Side-chain swaps in a nanobody against a DUF7344 protein

The target is a DUF7344 domain-containing protein from Natronolimnobius.

Target sequence: MNNQYGSIEDLEQATLDESIDDVLRLLAQPYVRTTIRTLYSRPDTTVEQIAVVTAGSVAVTDDHITTKEEFDEIQLHLYHATLPRLERYGWIDFDYEADTVTETGIPDPIYAFLGVDMDE

Starting nanobody, numbered sequentially rather than by an antibody scheme: QVQLQESGGGLVQAGDSLRLSCAASGRNLSNWVMGWFRQAPGKEREFVAASLLINLVADSVKGRFTISRNNAKNTVYLQMNSLKPEDTAVYYCVADEDLGLSLVDDPDYYDYWGQGTQVTVSS

Predicted starting complex, target first:
């Protein structure tokens, strides 16, 4: 019985309009996770700030120095894949012209699944 | 009004290390982009490194050069290891108050430039 931290059931309840497999596949992407973590701390943020957090997360292995090319690749991935996908879920509002990202509906169980601190 | 002063250039042998410093005066640059460009004779200015919330380097110096800063001293540093003759250039310290990280490699977007310090790497 694989249950019972409750986290899968909590995700299923929170994401009723989406396949749980699709949600888990989404959350398996590191850029999605860093974006969601950034939005927990800063519900109104920028693509650049998300990219900075993402680059720092990748550089955690200590000797990795981010090149400008690598930073640009992170930004392109955010613009083309990560942010549009999160917006499709209704979880963020992504304004291309202002380069802003606003949290609009990320369910609390998503944050809990990712291990962010849920105290208000 | 900001002034940037580089130091630490000189003549070294291939394989040597060198550390450049750039001291800023006039304003506190803690929240500014600070970085380095270089220009070899007859070539365009080339991005080397920039520091703000994170540090970025040019791909051509990855693994050899490191940028760091000391905000209390209003100073940015470029540590250059495993120097090669093709690193020979005048190295310029640069700074800008409002520059986004996506533009750090475009020399036309920096308002402030140092005088430059010569680095020469002999075979």

Every structure and binding outcome here is computed, and none is measured.

The first step swaps the binder's isoleucine 54 to leucine in CDR2 and serine 102 to arginine in CDR3. Compared with the starting design, our incumbent, the pair produces far looser predicted binding. Ile54 lies against target Val52 and Phe71, and Ser102 has a backbone hydrogen bond with target Lys68. The variant cannot be placed reliably on the target, so there are no new contacts to read. Arginine may be unwelcome near the positive lysine, or leucine's different branching may fit poorly, but the two effects cannot be separated. Neither swap is kept.

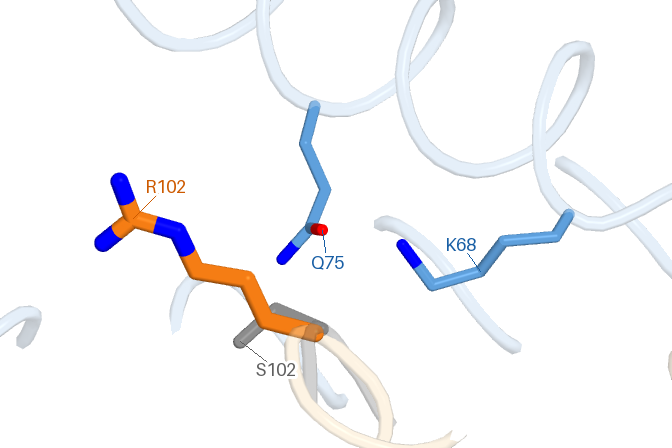
Serine 102 to arginine, overlaid on the earlier pose near target Lys68 and Gln75, with the old side chain gray, the new one orange and target residues blue. Dashes in these pictures mark polar contacts in a single prediction; some don't hold up in repeat predictions, and the text doesn't count them.

The next step swaps leucine 52 to arginine and aspartate 59 to tyrosine, both in CDR2. Set against the incumbent, this variant is a stronger predicted binder and takes its place. Position 52 has no consistent contact before or after. Asp59 sits near target Glu69, a like charge, whereas the neutral Tyr59 forms a backbone hydrogen bond with it. Elsewhere, binder Phe47 now meets target Lys68, and binder Asp105 comes near target Asp72. Relief of repulsion at 59 is a plausible cause, though neither swap is tested alone.

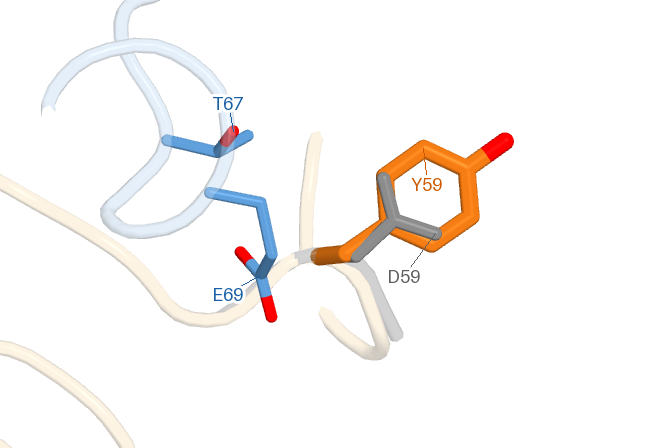
Aspartate 59 to tyrosine, beside target Thr67 and Glu69.

Aspartate 105 to tyrosine follows, in CDR3. Taken alone, this swap is expected to bind the target far less tightly than the incumbent, and it is dropped. Although Asp105 lies near the negative target Asp72, it rests against target Lys68 and forms a salt bridge with it. With tyrosine, no dependable binding arrangement emerges. The salt bridge probably outweighs the nearby repulsion, and the ring may also be too bulky.

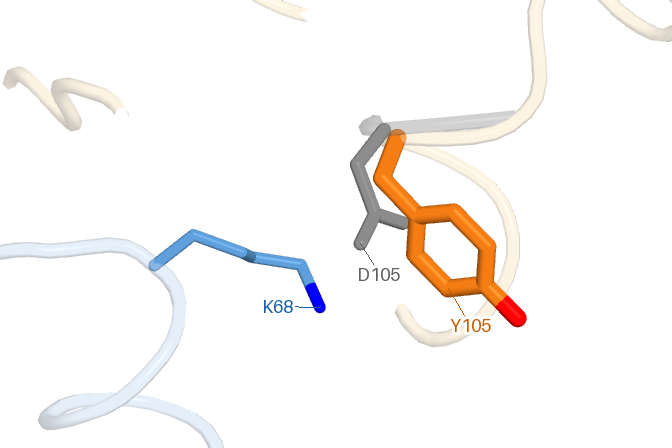
Aspartate 105 to tyrosine, overlaid on the earlier pose beside target Lys68.

Next comes alanine 58 to tyrosine in CDR2. According to the prediction, the variant binds far worse than the incumbent, so alanine stays. Ala58 only grazes target Glu69, yet the tyrosine variant has no convincing placement. A likely reading is that a large ring cannot fit where a methyl group does. A residue with little contact does not necessarily have room to grow.

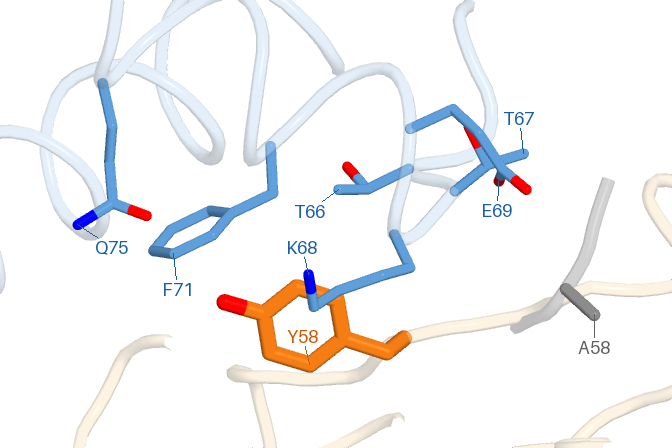
Alanine 58 to tyrosine, overlaid on the earlier pose among target Thr66, Thr67, Lys68, Glu69, Phe71 and Gln75.

For valine 57 to glutamine in CDR2, the computed verdict is essentially no change, and valine is retained. Val57 makes backbone-to-backbone hydrogen bonds with target Thr66 and Lys68 and leans on target Thr67. Gln57 keeps all of this and adds target Ile65, but binder Phe47 loses target Lys68 and binder Tyr59 loses its bond to target Glu69. These changes may offset one another, while the main-chain bonds need no particular side-chain atoms.

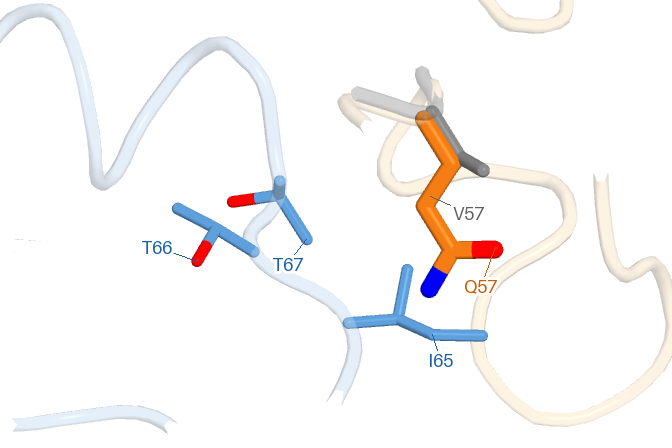
Valine 57 to glutamine, beside target Ile65, Thr66 and Thr67.

Asparagine 55 to aspartate in CDR2 arrives with leucine 101 to tyrosine in CDR3. Compared with the incumbent, they produce roughly equivalent predicted binding, and neither is carried forward. Asn55 only brushes target Thr66, while Asp55 rests on target Ile65. Leu101 lies against target Glu48 and Phe71, with a backbone hydrogen bond to Glu48. Tyr101 preserves those contacts and also reaches target Val52. This patch seems to accept an aromatic ring, though the added contacts bring the pair no net benefit.

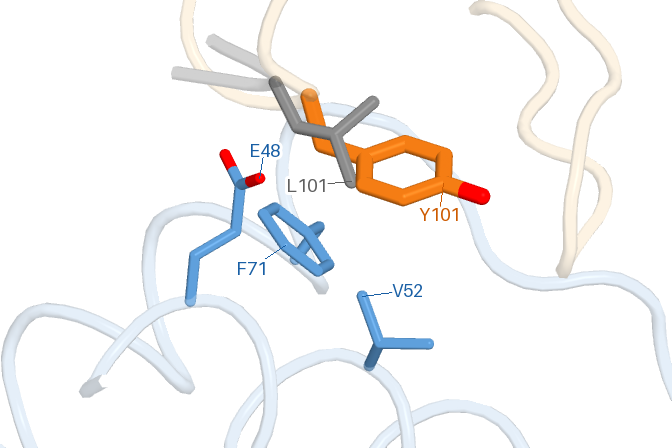
Leucine 101 to tyrosine, beside target Glu48, Val52 and Phe71.

The following step swaps asparagine 55 to leucine and tyrosine 59 to serine in CDR2. Set against the incumbent, the variant is modelled as a stronger binder, and both swaps are kept. Leu55 settles against target Ile65, a natural hydrophobic partner, and its backbone hydrogen-bonds to that of target Thr66. Ser59 hydrogen-bonds to target Glu69, replacing the backbone bond of Tyr59. Longer backbone pairing along the target loop could help, as could a small polar group beside the glutamate, so the credit belongs to the pair.

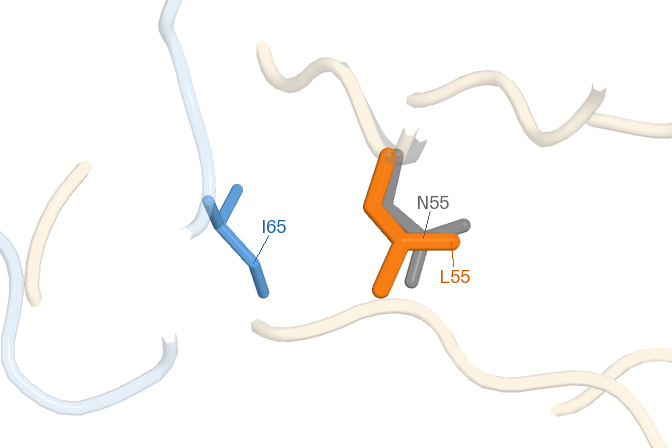
Asparagine 55 to leucine, beside target Ile65.

Valine 57 to glutamine is now tried on the new incumbent. On its own, the swap is predicted to make binding less tight, and it is discarded. The backbone bonds to target Thr66 and Lys68 survive, but Val57 here touches both target Ile65 and Thr67, and Gln57 holds only Ile65. Binder Asp105 also moves away from target Asp72. The lost Thr67 contact may explain the decline. Notice that the same swap can fare differently once its neighbours change.

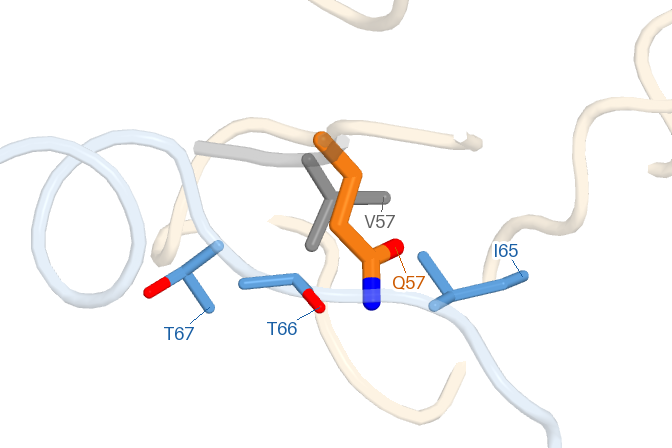
Valine 57 to glutamine, shown with target Ile65, Thr66 and Thr67.

Leucine 53 to histidine is next, in CDR2. According to the prediction, it binds about as well as the incumbent, which stands. Leu53 sits against target Val52, whereas His53 hardly reaches it, and binder Ser59 loses its hydrogen bond to target Glu69. Neither contact appears essential in this setting.

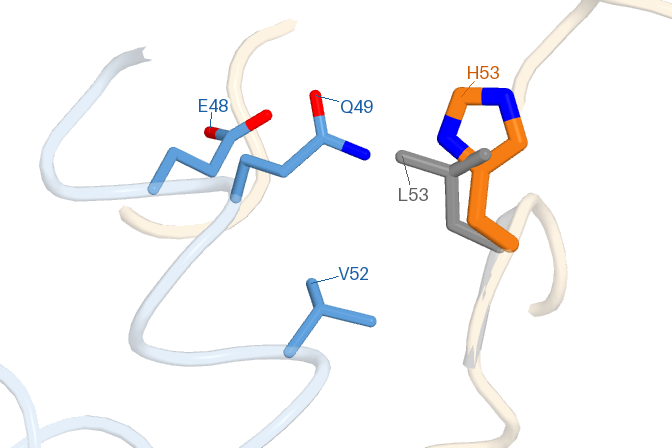
Leucine 53 to histidine, beside target Glu48, Gln49 and Val52.

Leucine 56 to threonine in CDR2 is then paired with leucine 101 to arginine in CDR3. The computed verdict is a large loss, and both leucines stay. Leu56 touches target Thr66 and Phe71, while Leu101 touches target Glu48 and the same Phe71. The variant finds no reliable seat on the target. Both swaps put more polar groups where leucines cover an aromatic ring, but this step cannot apportion the damage.

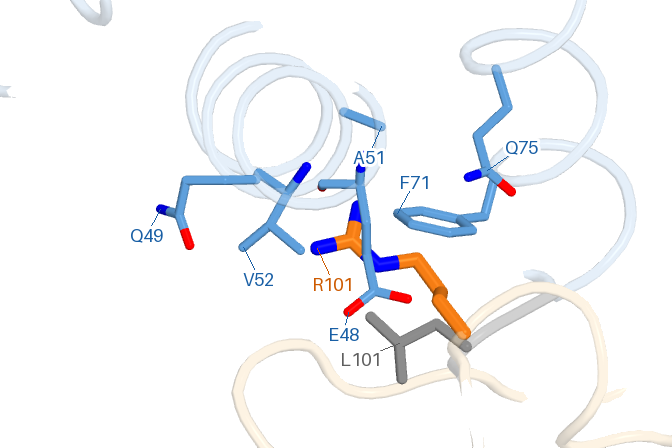
Leucine 101 to arginine, overlaid on the earlier pose among target Glu48, Gln49, Ala51, Val52, Phe71 and Gln75.

Swapping the binder's leucine 55 to tyrosine produces predicted binding about equivalent to the incumbent's, so leucine remains. Tyr55 merely skims target Ile65 and Thr66, giving up leucine's close contact and backbone bond, and binder Ile54 loses target Phe71. The contacts do not explain why this costs so little, which is a reason not to credit Leu55 alone for the earlier gain.

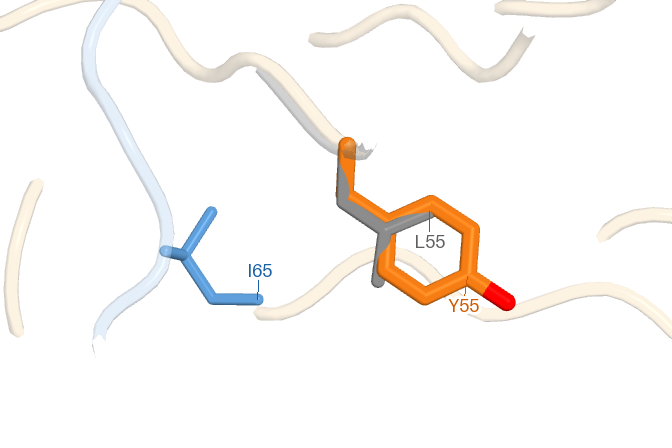
Leucine 55 to tyrosine, beside target Ile65.

The next swap is leucine 101 to lysine in CDR3. Set against the incumbent, this is a far weaker predicted binder and is rejected. Leucine's contacts with target Glu48 and Phe71 give way to a complex that cannot be modelled with confidence. Lysine might look like a good partner for that glutamate, but a charged tip is costly to bury. Since tyrosine is tolerated in its pair, the position probably needs a largely nonpolar surface.

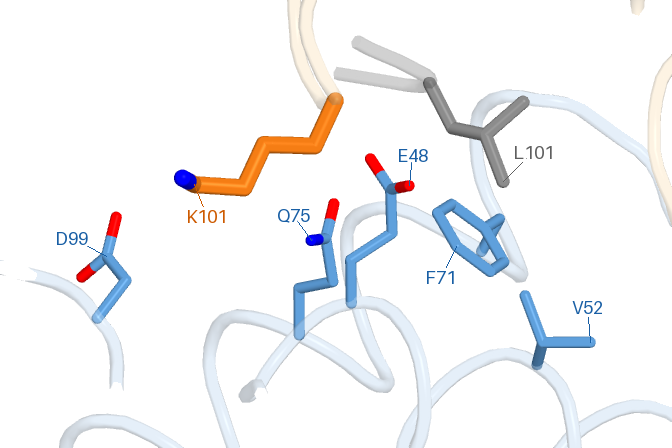
Leucine 101 to lysine, overlaid on the earlier pose among target Glu48, Val52, Phe71, Gln75 and Asp99.

Taken alone, the binder swap leucine 56 to threonine is expected to give far less tight binding than the incumbent, and it is not kept. Leu56 covers target Thr66 and Phe71, while the Thr56 variant yields no trustworthy arrangement. Threonine is shorter, polar and branched close to the backbone, and any of these could spoil the fit. This swap is therefore enough for a large predicted loss without arginine at 101.

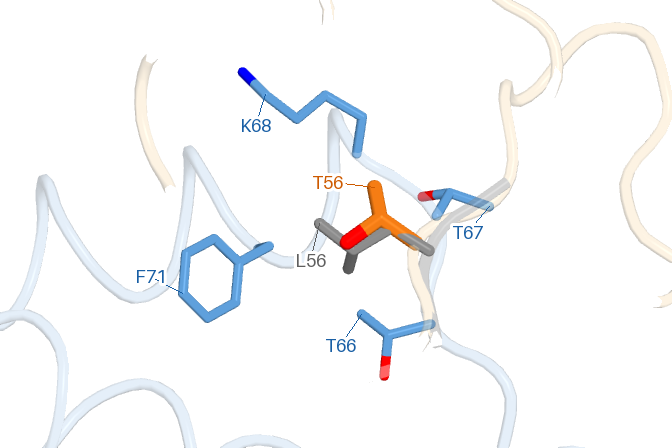
Leucine 56 to threonine, overlaid on the earlier pose beside target Thr66, Thr67, Lys68 and Phe71.

Leucine 55 to serine and serine 59 to asparagine come together in CDR2. According to the prediction, the variant binds much like the incumbent, which stays. Ser55 loses target Ile65 and the backbone bond, only grazing target Thr66. Asn59 hydrogen-bonds to target Glu69 and Thr67 and rests against the latter. Binder Arg52 gains a salt bridge with target Glu48, and binder Asp105 draws away from target Asp72. Polar gains may be balancing the losses at 55.

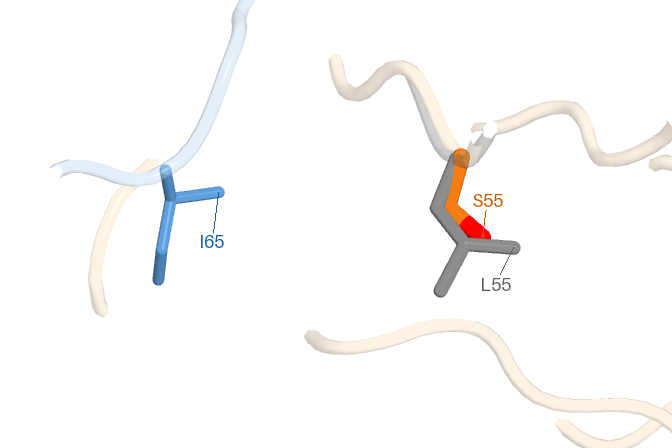
Leucine 55 to serine, beside target Ile65.

For leucine 53 to aspartate in CDR2, the computed verdict is a gain, and the variant becomes the incumbent. Asp53 lies against target Val52 just as leucine does. The visible difference is next door, where binder Arg52 forms a salt bridge with target Glu48. Aspartate may help orient that arginine. This is only an inference, and the same bridge appears in the previous step without a net gain.

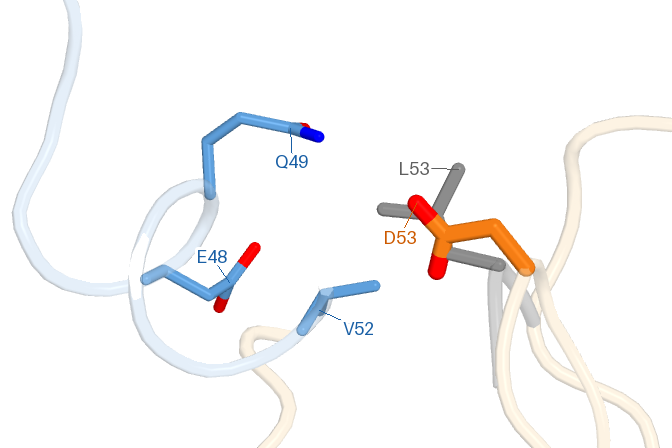
Leucine 53 to aspartate, beside target Glu48, Gln49 and Val52.

Arginine 52 to phenylalanine and serine 59 to lysine, both in CDR2, produce looser predicted binding than the incumbent and are dropped. Phe52 cannot make arginine's salt bridge with target Glu48 and finds no lasting contact in its place. Lys59 replaces serine's hydrogen bond to target Glu69 with a backbone one, and forms no salt bridge despite its opposite charge. Losing the Arg52 bridge is a reasonable explanation, though lysine may contribute.

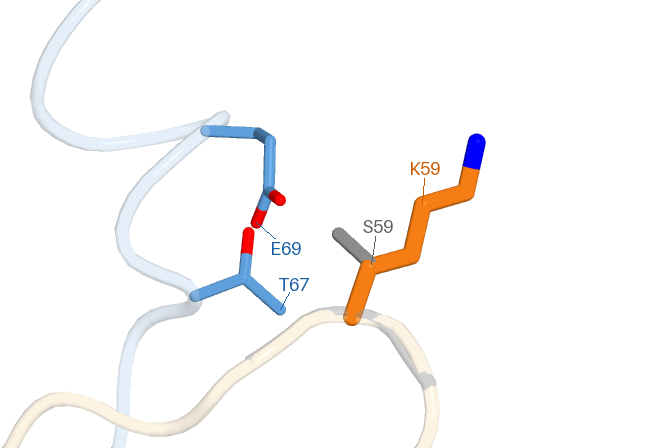
Serine 59 to lysine, beside target Thr67 and Glu69.

The variant with leucine 56 to valine in CDR2, set against the incumbent, is a weaker predicted binder, so leucine stays. Val56 touches target Lys68 in place of target Thr66 and Phe71. Valine resembles threonine in shape but has no hydroxyl, so its loss suggests that being nonpolar is not enough here and that leucine's reach matters too.

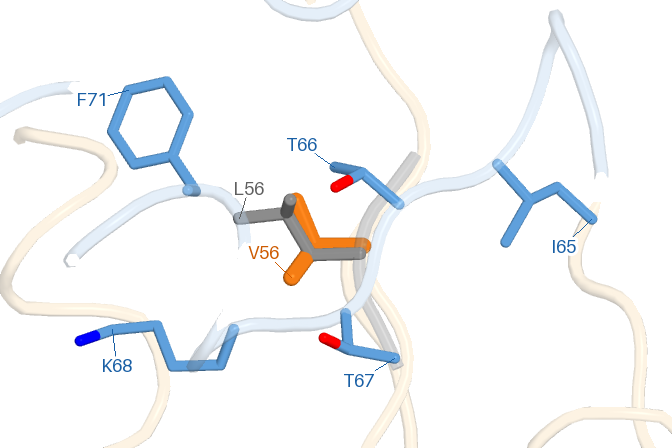
Leucine 56 to valine, among target Ile65, Thr66, Thr67, Lys68 and Phe71.

The best design overall carries leucine 52 to arginine, leucine 53 to aspartate, asparagine 55 to leucine and aspartate 59 to serine. It is predicted to bind far better than the start, with moderate confidence in the modelled interface.

Final sequence: QVQLQESGGGLVQAGDSLRLSCAASGRNLSNWVMGWFRQAPGKEREFVAASRDILLVASSVKGRFTISRNNAKNTVYLQMNSLKPEDTAVYYCVADEDLGLSLVDDPDYYDYWGQGTQVTVSS

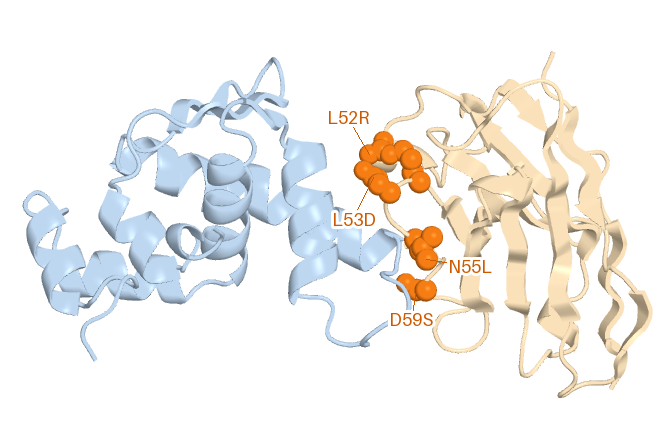
The whole final complex, with the target pale blue, the binder pale orange and the side chains that differ from the start as orange spheres.

The predictions favor a binder that covers the target's helical Val52 and Phe71 with nonpolar side chains, here Ile54, Leu56 and Leu101. Position 56 does best with leucine rather than a shorter branched residue, and 101 appears to accept tyrosine but not lysine. Along the target stretch from Ile65 to Lys68, binder Leu55 and Val57 pair backbone to backbone. The side chain at 55 seems fairly free, while valine is the safer choice at 57. The binder's framework adds its own Thr66 against target Ile65, and Lys62 in a salt bridge with target Glu70.

Around this core, the predictions favor matched charges: binder Asp105 against target Lys68, which binder Ser102 and Val104 also contact, and binder Arg52, with Asp53 beside it, against target Glu48. A neutral hydrogen-bonding residue at binder position 59 suits target Glu69, though that evidence comes only from paired swaps. The clearest things to avoid in the binder are a bulky ring at 58, a shortened side chain at 56, a positive charge at 101 and trading the acid at 105 for tyrosine, along with the combination of leucine at 54 and arginine at 102.